Nanobody design against a DUF1801 domain-containing protein

The target was a DUF1801 domain-containing protein from a Paracoccaceae bacterium.

Target sequence: MLLDPHRLEEQLREATAIDTGVRDAYLTFAHARFPGETTVRPAGHGYIERELRFEAKGDWLYSAVLNQKWVLWYFRKPALNAGLIDPGETKERFPVSEETSRGEIKLRVRGSAEALAVLKWVGAE

Starting nanobody, numbered sequentially along the chain: QVQLQESGGGLVQAGGSLRLSCAVSGIISSTYIMYWYRQAPGKQRELVAIIKRAGPTNYADSAKGRFTISRDNTKNTVYLQMDNLKPEDTAVYYCNALRARGDYWGQGTQVTVSS

Structure prediction before any mutation:
């Protein structure tokens, strides 16, 4: 469930010069429907100005960070540690993904089709 | 060859119950993320329920509290128990098995809920 849709509109208004496909991917993530209690919250201050935080039961599971040329998607430690996704299978499913120095998995997403594939993988639509 | 075969659909009165089965062969369903989807005429396919490899389940809002996904590993079968059915639940129901290198679909089973 998307929280604070006014903040999402502000993010998109403030984020000029982003590619159309990237804007579409960000909106696809923002309107994701999870079959559980996961919420989507537009956030960001300072260094990370615009992101979506995917949170459930006090855990910050995923992040989608808006950039000009891609949405940077994170499979965060709480999701990996809870066994919600398998890191080995995730890297196989998205072979261009990268492991961060802290053991999270990040992926550059450039369009709605890629965003939908990520959402299906994490159990959303 | 991988096969997902849905069964248990049919005609039921509003308020009634059905149990759908997805018989799986050619793969071990407990090593896949298993989904139930549905598609009503003229509408987009929508997610209904998920059961993950480790056992956690999730439900779409429309199904929460009425539908239960489960798995019997000895029969390699996934179930969708549907209670308190409504005419809005009328759709073809599909079973889906997903892994990094496998995305398999059944042919679907029709559920029709009369008022």
């Amino acid at each position: 469930m998307l929280l604070d849709p006014h903040r999402l509109e502000e993010q998109l208004r403030e984020a000029t010069a982003i590619d159309t496909g990237v804007r579409d991917a960000y909106l696809t993530f923002a309107h994701a429907r999870f079959p559980g209690e996961t919420t989507v919250r537009p956030a960001g201050h300072g260094y990370i100005e615009r992101e979506l935080r995917f949170e459930a039961k006090g855990d910050w599971l995923y992040s989608a960070v808006l950039n000009q040329k891609w949405v940077l998607w994170y499979f965060r430690k709480p999701a990996l540690n809870a066994g919600l996704i398998d890191p080995g299978e995730t890297k196989e499913r998205f072979p261009v993904s990268e492991e961060t120095s802290r053991g999270e998995i990040k992926l550059r997403v450039r369009g709605s089709a890629e965003a939908l594939a990520v959402l299906k993988w994490v159990g959303a639509e | 060859q991988v096969q997902l075969q849905e069964s248990g659909g049919g005609l039921v009165q509003a308020g009634g119950s059905l149990r759908l089965s997805c018989a799986v062969s050619g793969i071990i369903s407990s090593t896949y993320i298993m989904y139930w989807y549905r598609q009503a005429p003229g509408k987009q396919r929508e997610l209904v329920a998920i059961i993950k490899r480790a056992g956690p389940t999730n439900y779409a809002d429309s199904a929460k509290g009425r539908f239960t996904i489960s798995r019997d590993n000895t029969k390699n079968t996934v179930y969708l128990q549907m209670d308190n059915l409504k005419p809005e639940d009328t759709a073809v129901y599909y079973c889906n098995a997903l892994r990094a290198r496998g995305d398999y679909w059944g042919q679907g089973t029709q559920v029709t809920v009369s008022s």

All structures and binding changes described here were computed for each variant, not measured.

1. Once Y35->D was introduced into CDR1 of the binder, its predicted interaction with the target weakened. The replacement exchanged a large aromatic side chain for a short, negatively charged one. Neither this mutant nor the starting design could be placed on the target with confidence, so no particular contact could account for the decline. The starting design remained the reference, the best design so far.

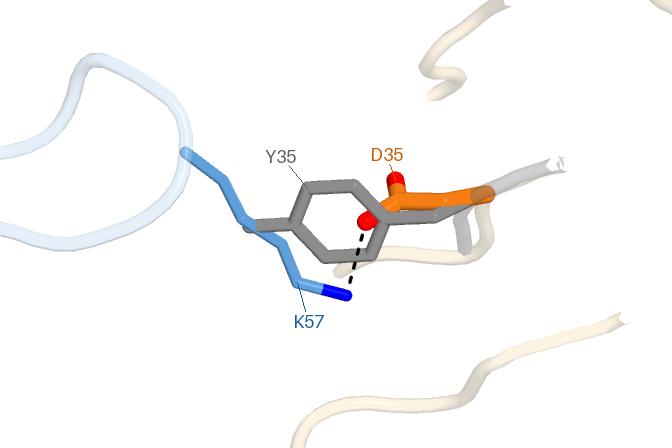
Y35->D near target K57, with the old binder laid onto the new pose, the old side chain in gray, the new one in orange and target residues in blue. Only one of the repeated predictions is pictured each time, with dashes for its possible hydrogen bonds; a bond that most other predictions lack is treated as absent in the text.

2. The predicted effect of L98->H, in the binder's CDR3, was to reduce target engagement relative to the reference. Histidine put a polar ring where leucine had offered a purely aliphatic surface. The binder's position was uncertain both before and after the replacement, which left the cause open, and leucine was retained.

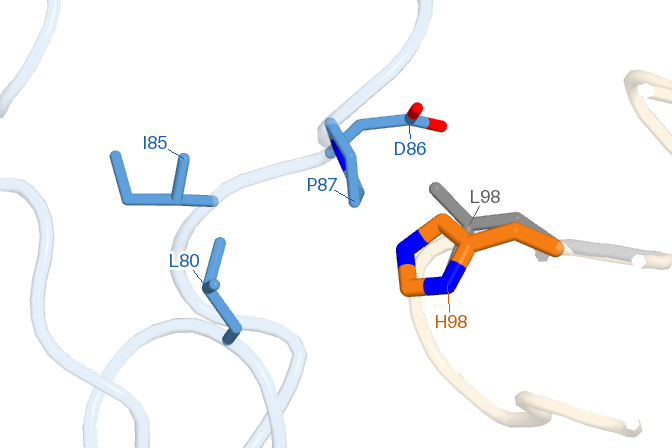
L98->H with target L80, I85, D86 and P87, the old binder overlaid on the new pose.

3. Grafting L98->R onto the reference loosened its predicted grip on the target. Arginine is long, flexible and positively charged, and it generally needs an acidic partner or access to water. The mutant had no reliable binding geometry to show whether it found either, and it was discarded.

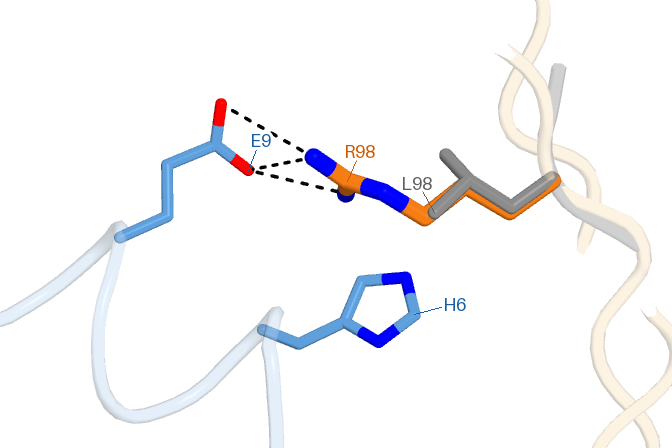
L98->R with target H6 and E9, the old binder overlaid on the new pose.

4. Binding was evaluated for Y35->K, which was predicted to hurt it. No dependable model of the complex emerged. Since a positive and a negative side chain had now both fared worse than tyrosine at this CDR1 position, the sign of the charge was unlikely to be the whole problem.

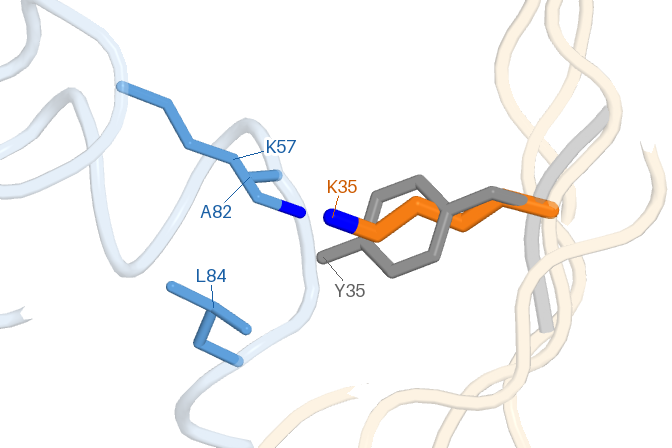
Y35->K with target K57, A82 and L84, the old binder overlaid on the new pose.

5. After L98->F, the binder was expected to hold the target more loosely than the reference did. Phenylalanine preserved the hydrophobic character of this CDR3 residue but made it larger and flatter. The placement remained uncertain, although the outcome suggested that hydrophobicity alone was not enough here. The reference was unchanged.

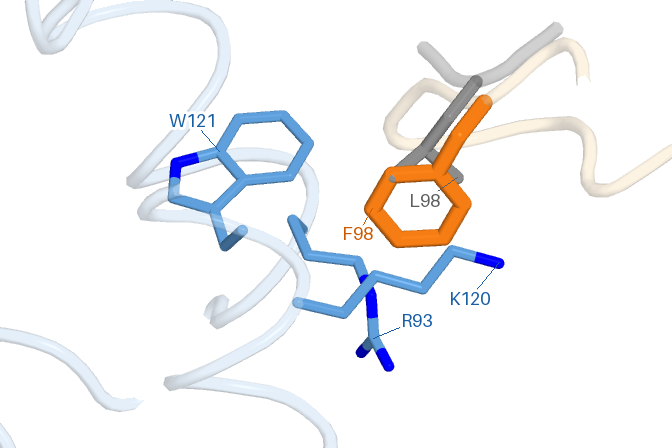
L98->F with target R93, K120 and W121.

6. With I50->Y introduced into the binder's CDR2, the modelled interaction weakened. A compact, branched side chain had given way to a bulky ring bearing a hydroxyl group. Without a trustworthy structure for either complex, the effects of size and polarity could not be separated, and isoleucine stayed.

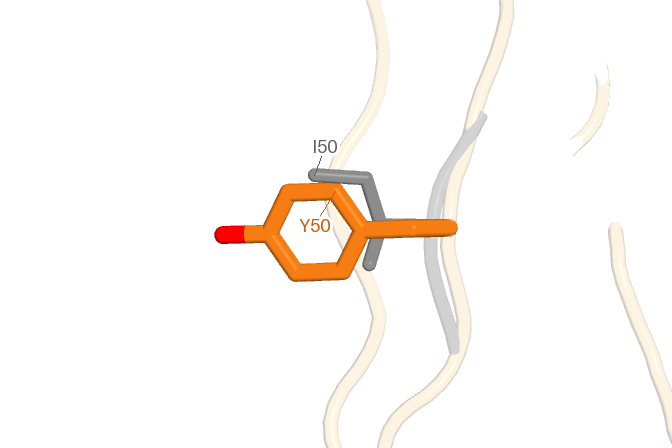
I50->Y, with the old binder overlaid on the new pose and no target residue close enough to draw.

7. For L98->I, predicted engagement of the target fell below that of the reference. Isoleucine has the same composition as leucine but branches one carbon nearer the backbone. No reliable contacts were available to explain the result. Still, the decline with so close a relative, as with histidine, arginine and phenylalanine, suggested a preference for the particular shape of leucine.

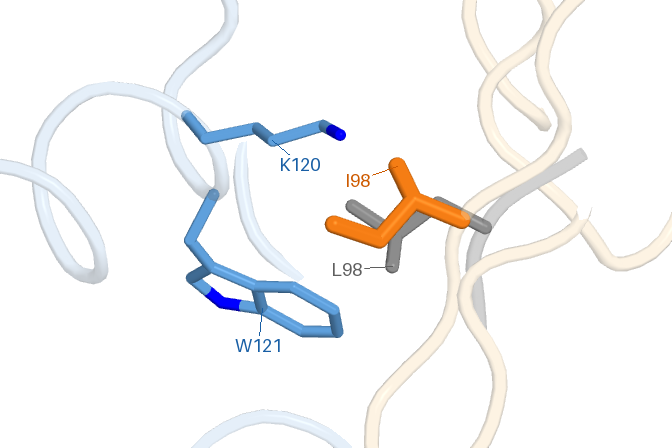
L98->I with target K120 and W121.

8. Placing Y35->S on the reference loosened the computed grip on the target. Serine kept a hydroxyl group at this CDR1 position but removed the ring that had held it far from the backbone. The binder again lacked a well-defined position. A hydroxyl on a short side chain appeared to be no substitute for tyrosine.

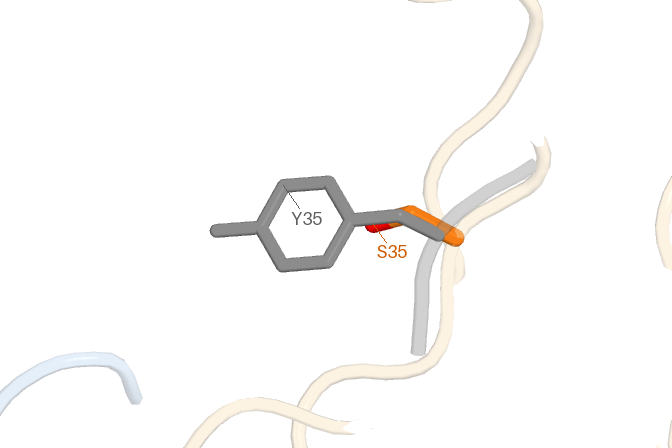
Y35->S, with the old binder overlaid on the new pose and no target residue within drawing range.

9. Evaluation of Y35->L indicated that it would hurt binding. Leucine supplied hydrophobic bulk without a ring or a hydroxyl, and the modelled complex was still unreliable. Taken with aspartate, lysine and serine, it suggested that binder position 35 favored the combination of aromatic surface and polar tip found in tyrosine, which was kept.

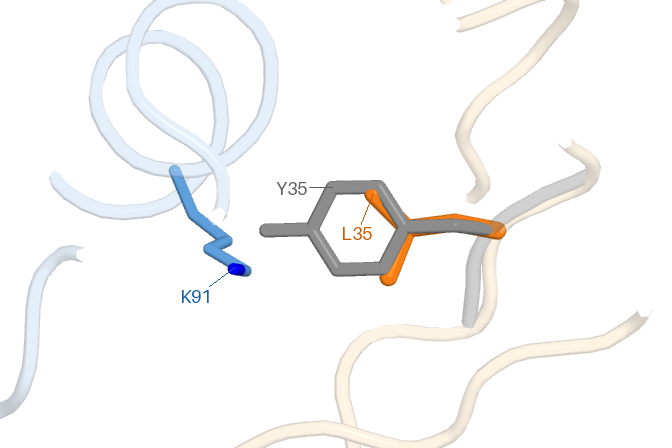
Y35->L near target K91, the old binder overlaid on the new pose.

10. Following D103->N in CDR3, the binder was predicted to hold on less tightly than the reference. Asparagine is nearly the same size as aspartate but is neutral. The negative charge may therefore have been useful, although the uncertain placement of both designs prevented any partner on the target from being identified. Aspartate was retained.

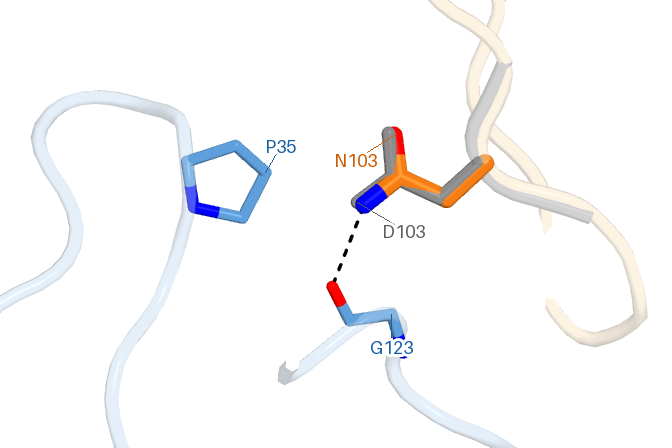
D103->N with target P35 and G123, the old binder overlaid on the new pose.

11. Once A100->Y was introduced, the computed interaction with the target became weaker. The replacement put a large ring in place of a methyl group in the binder's CDR3. Such growth can crowd a neighboring surface or alter a loop's conformation, but the model was too uncertain to establish either. The mutant was set aside.

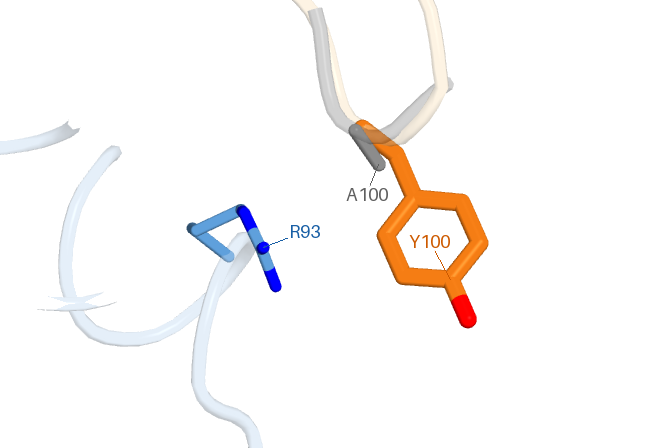
A100->Y near target R93, the old binder overlaid on the new pose.

12. The effect of I50->V was a predicted reduction in target engagement relative to the reference. Valine retained the branching of isoleucine while shortening the side chain by one carbon. There were again no dependable contacts to compare. Because both a larger and a smaller residue had done worse, this CDR2 position seemed to favor the intermediate size of isoleucine.

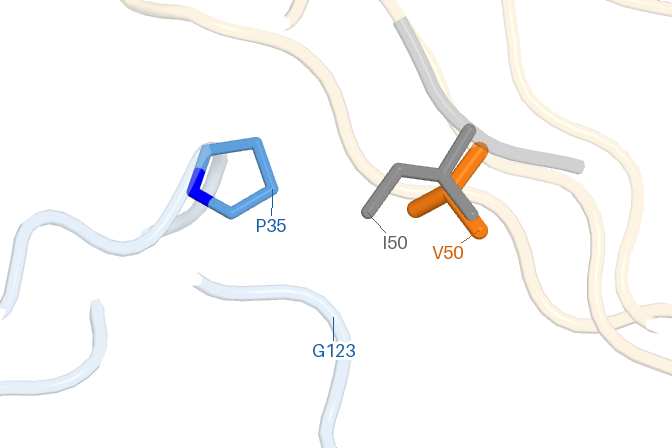
I50->V with target P35 and G123.

13. Grafting K52->F onto the reference greatly improved its predicted grip on the target. With lysine at this CDR2 position, the binder had not been placed convincingly. With phenylalanine it settled into a defined pose, the ring resting against target L84, in a loop, and V122, in a helix. These aliphatic side chains offer no compensation for a buried charge but make a good surface for a nonpolar ring. The replacement probably supplied a hydrophobic anchor, and the mutant became the new reference.

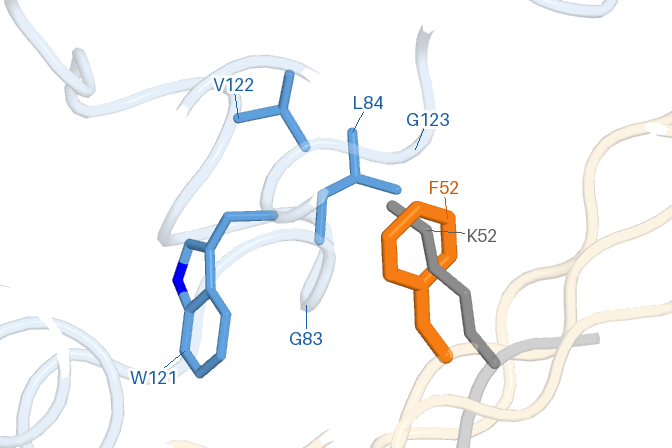
K52->F with target G83, L84, W121, V122 and G123.

14. When R101->K was evaluated, it was predicted neither to help nor to hurt binding appreciably. In the reference, R101 of the binder's CDR3 lay against the helical target residue E92 and formed a salt bridge with it. Lysine reproduced both the packing and the ion pair. The site thus appeared to accept either long, positively charged side chain, with no special need for the guanidinium group of arginine. The reference kept R101.

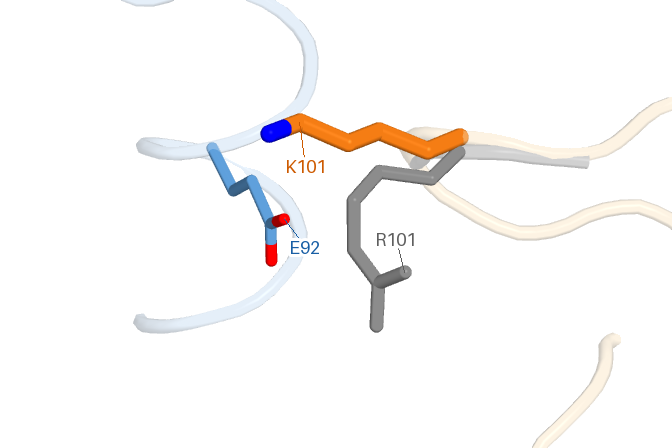
R101->K with target E92.

15. After D103->E, the binder was expected to hold the target more tightly than the reference did. The CDR3 aspartate had formed a salt bridge with K120 on a target helix, and glutamate paired with the same lysine, so the contacts alone did not explain the gain. The extra methylene group may have let the carboxylate reach its partner with less strain. A role for this charge was also consistent with the earlier decline for neutral asparagine. E103 joined F52 in the new reference.

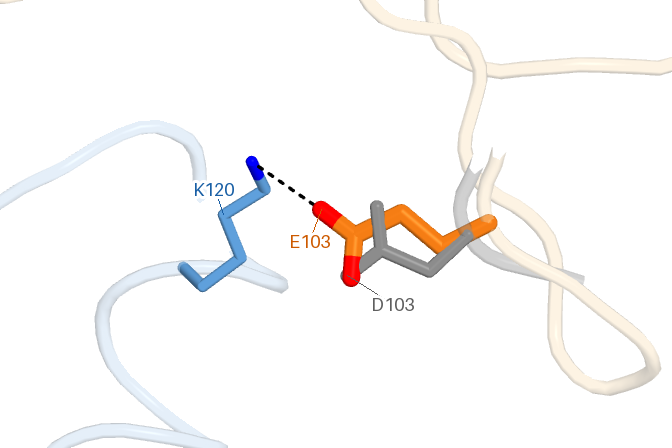
D103->E with target K120.

16. With N96->W introduced into CDR3, the predicted interaction weakened sharply. Binder N96 had made a hydrogen bond to target K120, whereas tryptophan only packed against that lysine. The disturbance extended to other binder residues. Y35 stopped packing on K120 and touched target G123 instead, while framework residue L47 lost both its packing and its backbone hydrogen bond with target E125. The large indole had probably displaced the end of the target chain, in addition to removing a polar partner for K120. Asparagine was retained.

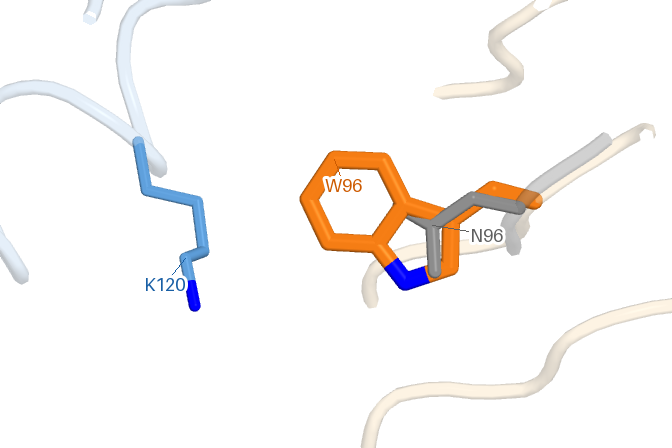
N96->W with target K120.

17. Relative to the reference, F52->M greatly reduced predicted target engagement. Phenylalanine had bridged target L84 and V122. Methionine kept contact with V122 and touched G123, but no longer reached L84. Elsewhere, binder A54 and P56 came away from target G83, and framework K64 lost its salt bridge with target E37. A flexible chain, even a hydrophobic one, apparently could not seat CDR2 as the broad, rigid ring did. This reading also fitted the poor showing of the original lysine, and F52 stayed.

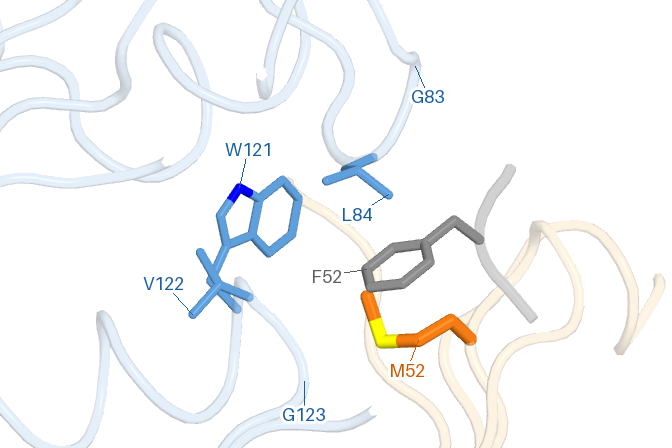
F52->M with target G83, L84, W121, V122 and G123.

18. Adding N58->F to the reference loosened the modelled grip considerably. The CDR2 asparagine had rested against P35 in a target loop. Phenylalanine maintained that contact and also reached target L84, so the contacts by themselves gave no reason for the decline. One possibility was that the second ring crowded the region where binder F52 already met L84. Additional hydrophobic contact did not guarantee a better prediction, and the mutant was discarded.

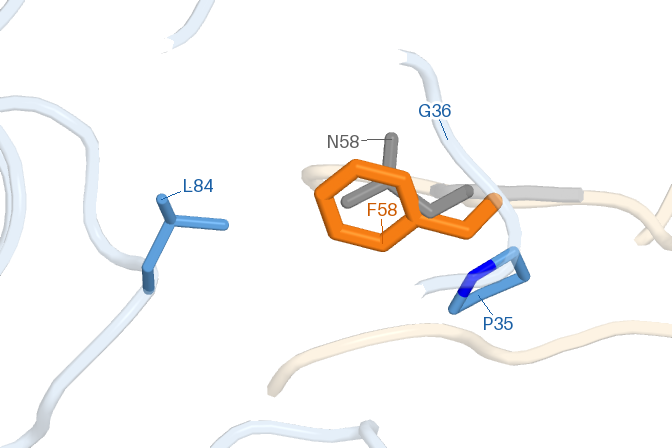
N58->F with target P35, G36 and L84.

19. Binding was evaluated for Y59->V, which was predicted to help it. Before and after the replacement, this CDR2 residue formed a backbone-to-backbone hydrogen bond with G36 in a target loop. Since that bond does not involve the side chain, the contacts left the improvement unexplained. Valine favors an extended backbone and may have steadied the strand that presented the bond. The mutant became the reference.

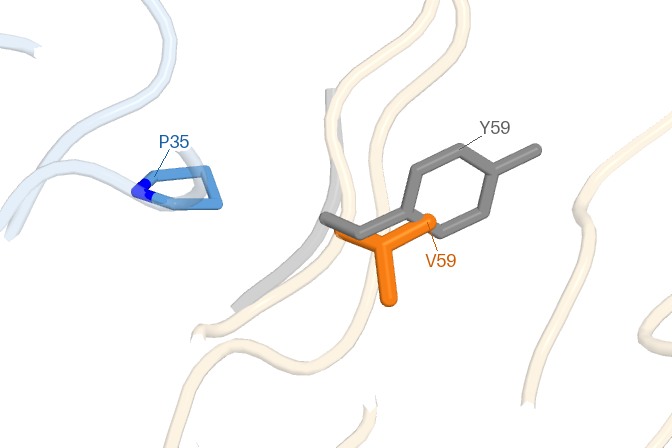
Y59->V with target P35.

The best design overall carried K52->F + D103->E + Y59->V. It was predicted to bind far better than the starting nanobody, and its interface was modelled with confidence.

Final sequence: QVQLQESGGGLVQAGGSLRLSCAVSGIISSTYIMYWYRQAPGKQRELVAIIFRAGPTNVADSAKGRFTISRDNTKNTVYLQMDNLKPEDTAVYYCNALRARGEYWGQGTQVTVSS

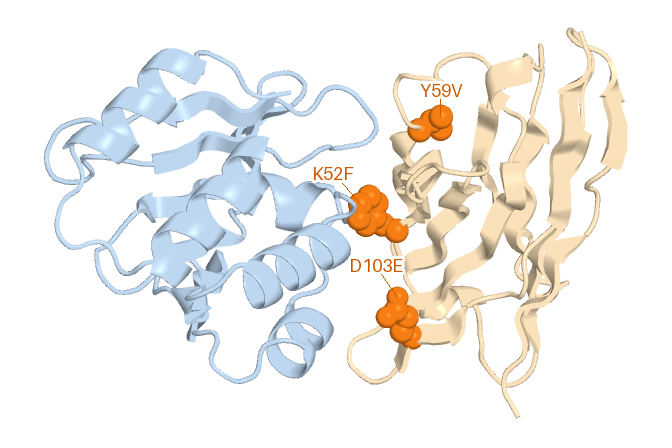
The whole final complex, with the target in pale blue, the binder in pale orange and the side chains that differ from the start as orange spheres.

The predictions favored, above all, a rigid aromatic side chain at binder position 52, which in the final model covered target L84, V122 and G123. Lysine and methionine both served far less well. Around this anchor, binder I50 met target G123, A54 and P56 lay against G83, and I33 and L98 packed on W121, with L98 also touching K120. Isoleucine at 50 and leucine at 98 were preferred even to their close relatives, though those comparisons preceded a reliable pose.

Target K120 was best served by a set of polar partners from the binder: a small amide at 96, an acid at 103, preferably glutamate, and tyrosine at 35, which packed on the lysine and hydrogen-bonded to its backbone. The acidic target residues were matched by positive charges. Binder R53 paired with D86 and E89, R99 with E89, K64 with E37, and R101 with E92, although only position 101 was varied, and lysine did about as well there. The small binder residue A100 fitted against target E89, E92 and R93 and made a backbone hydrogen bond to E89.

Backbone hydrogen bonds also tied binder L47 to target E125 and binder V59 to target G36, with valine favored over tyrosine at 59. The predictions argued against large rings at binder positions 58 and 96 and, less certainly, at 50, 98 and 100. They also argued against giving up the tyrosine at 35, the ring at 52 or the negative charge at 103.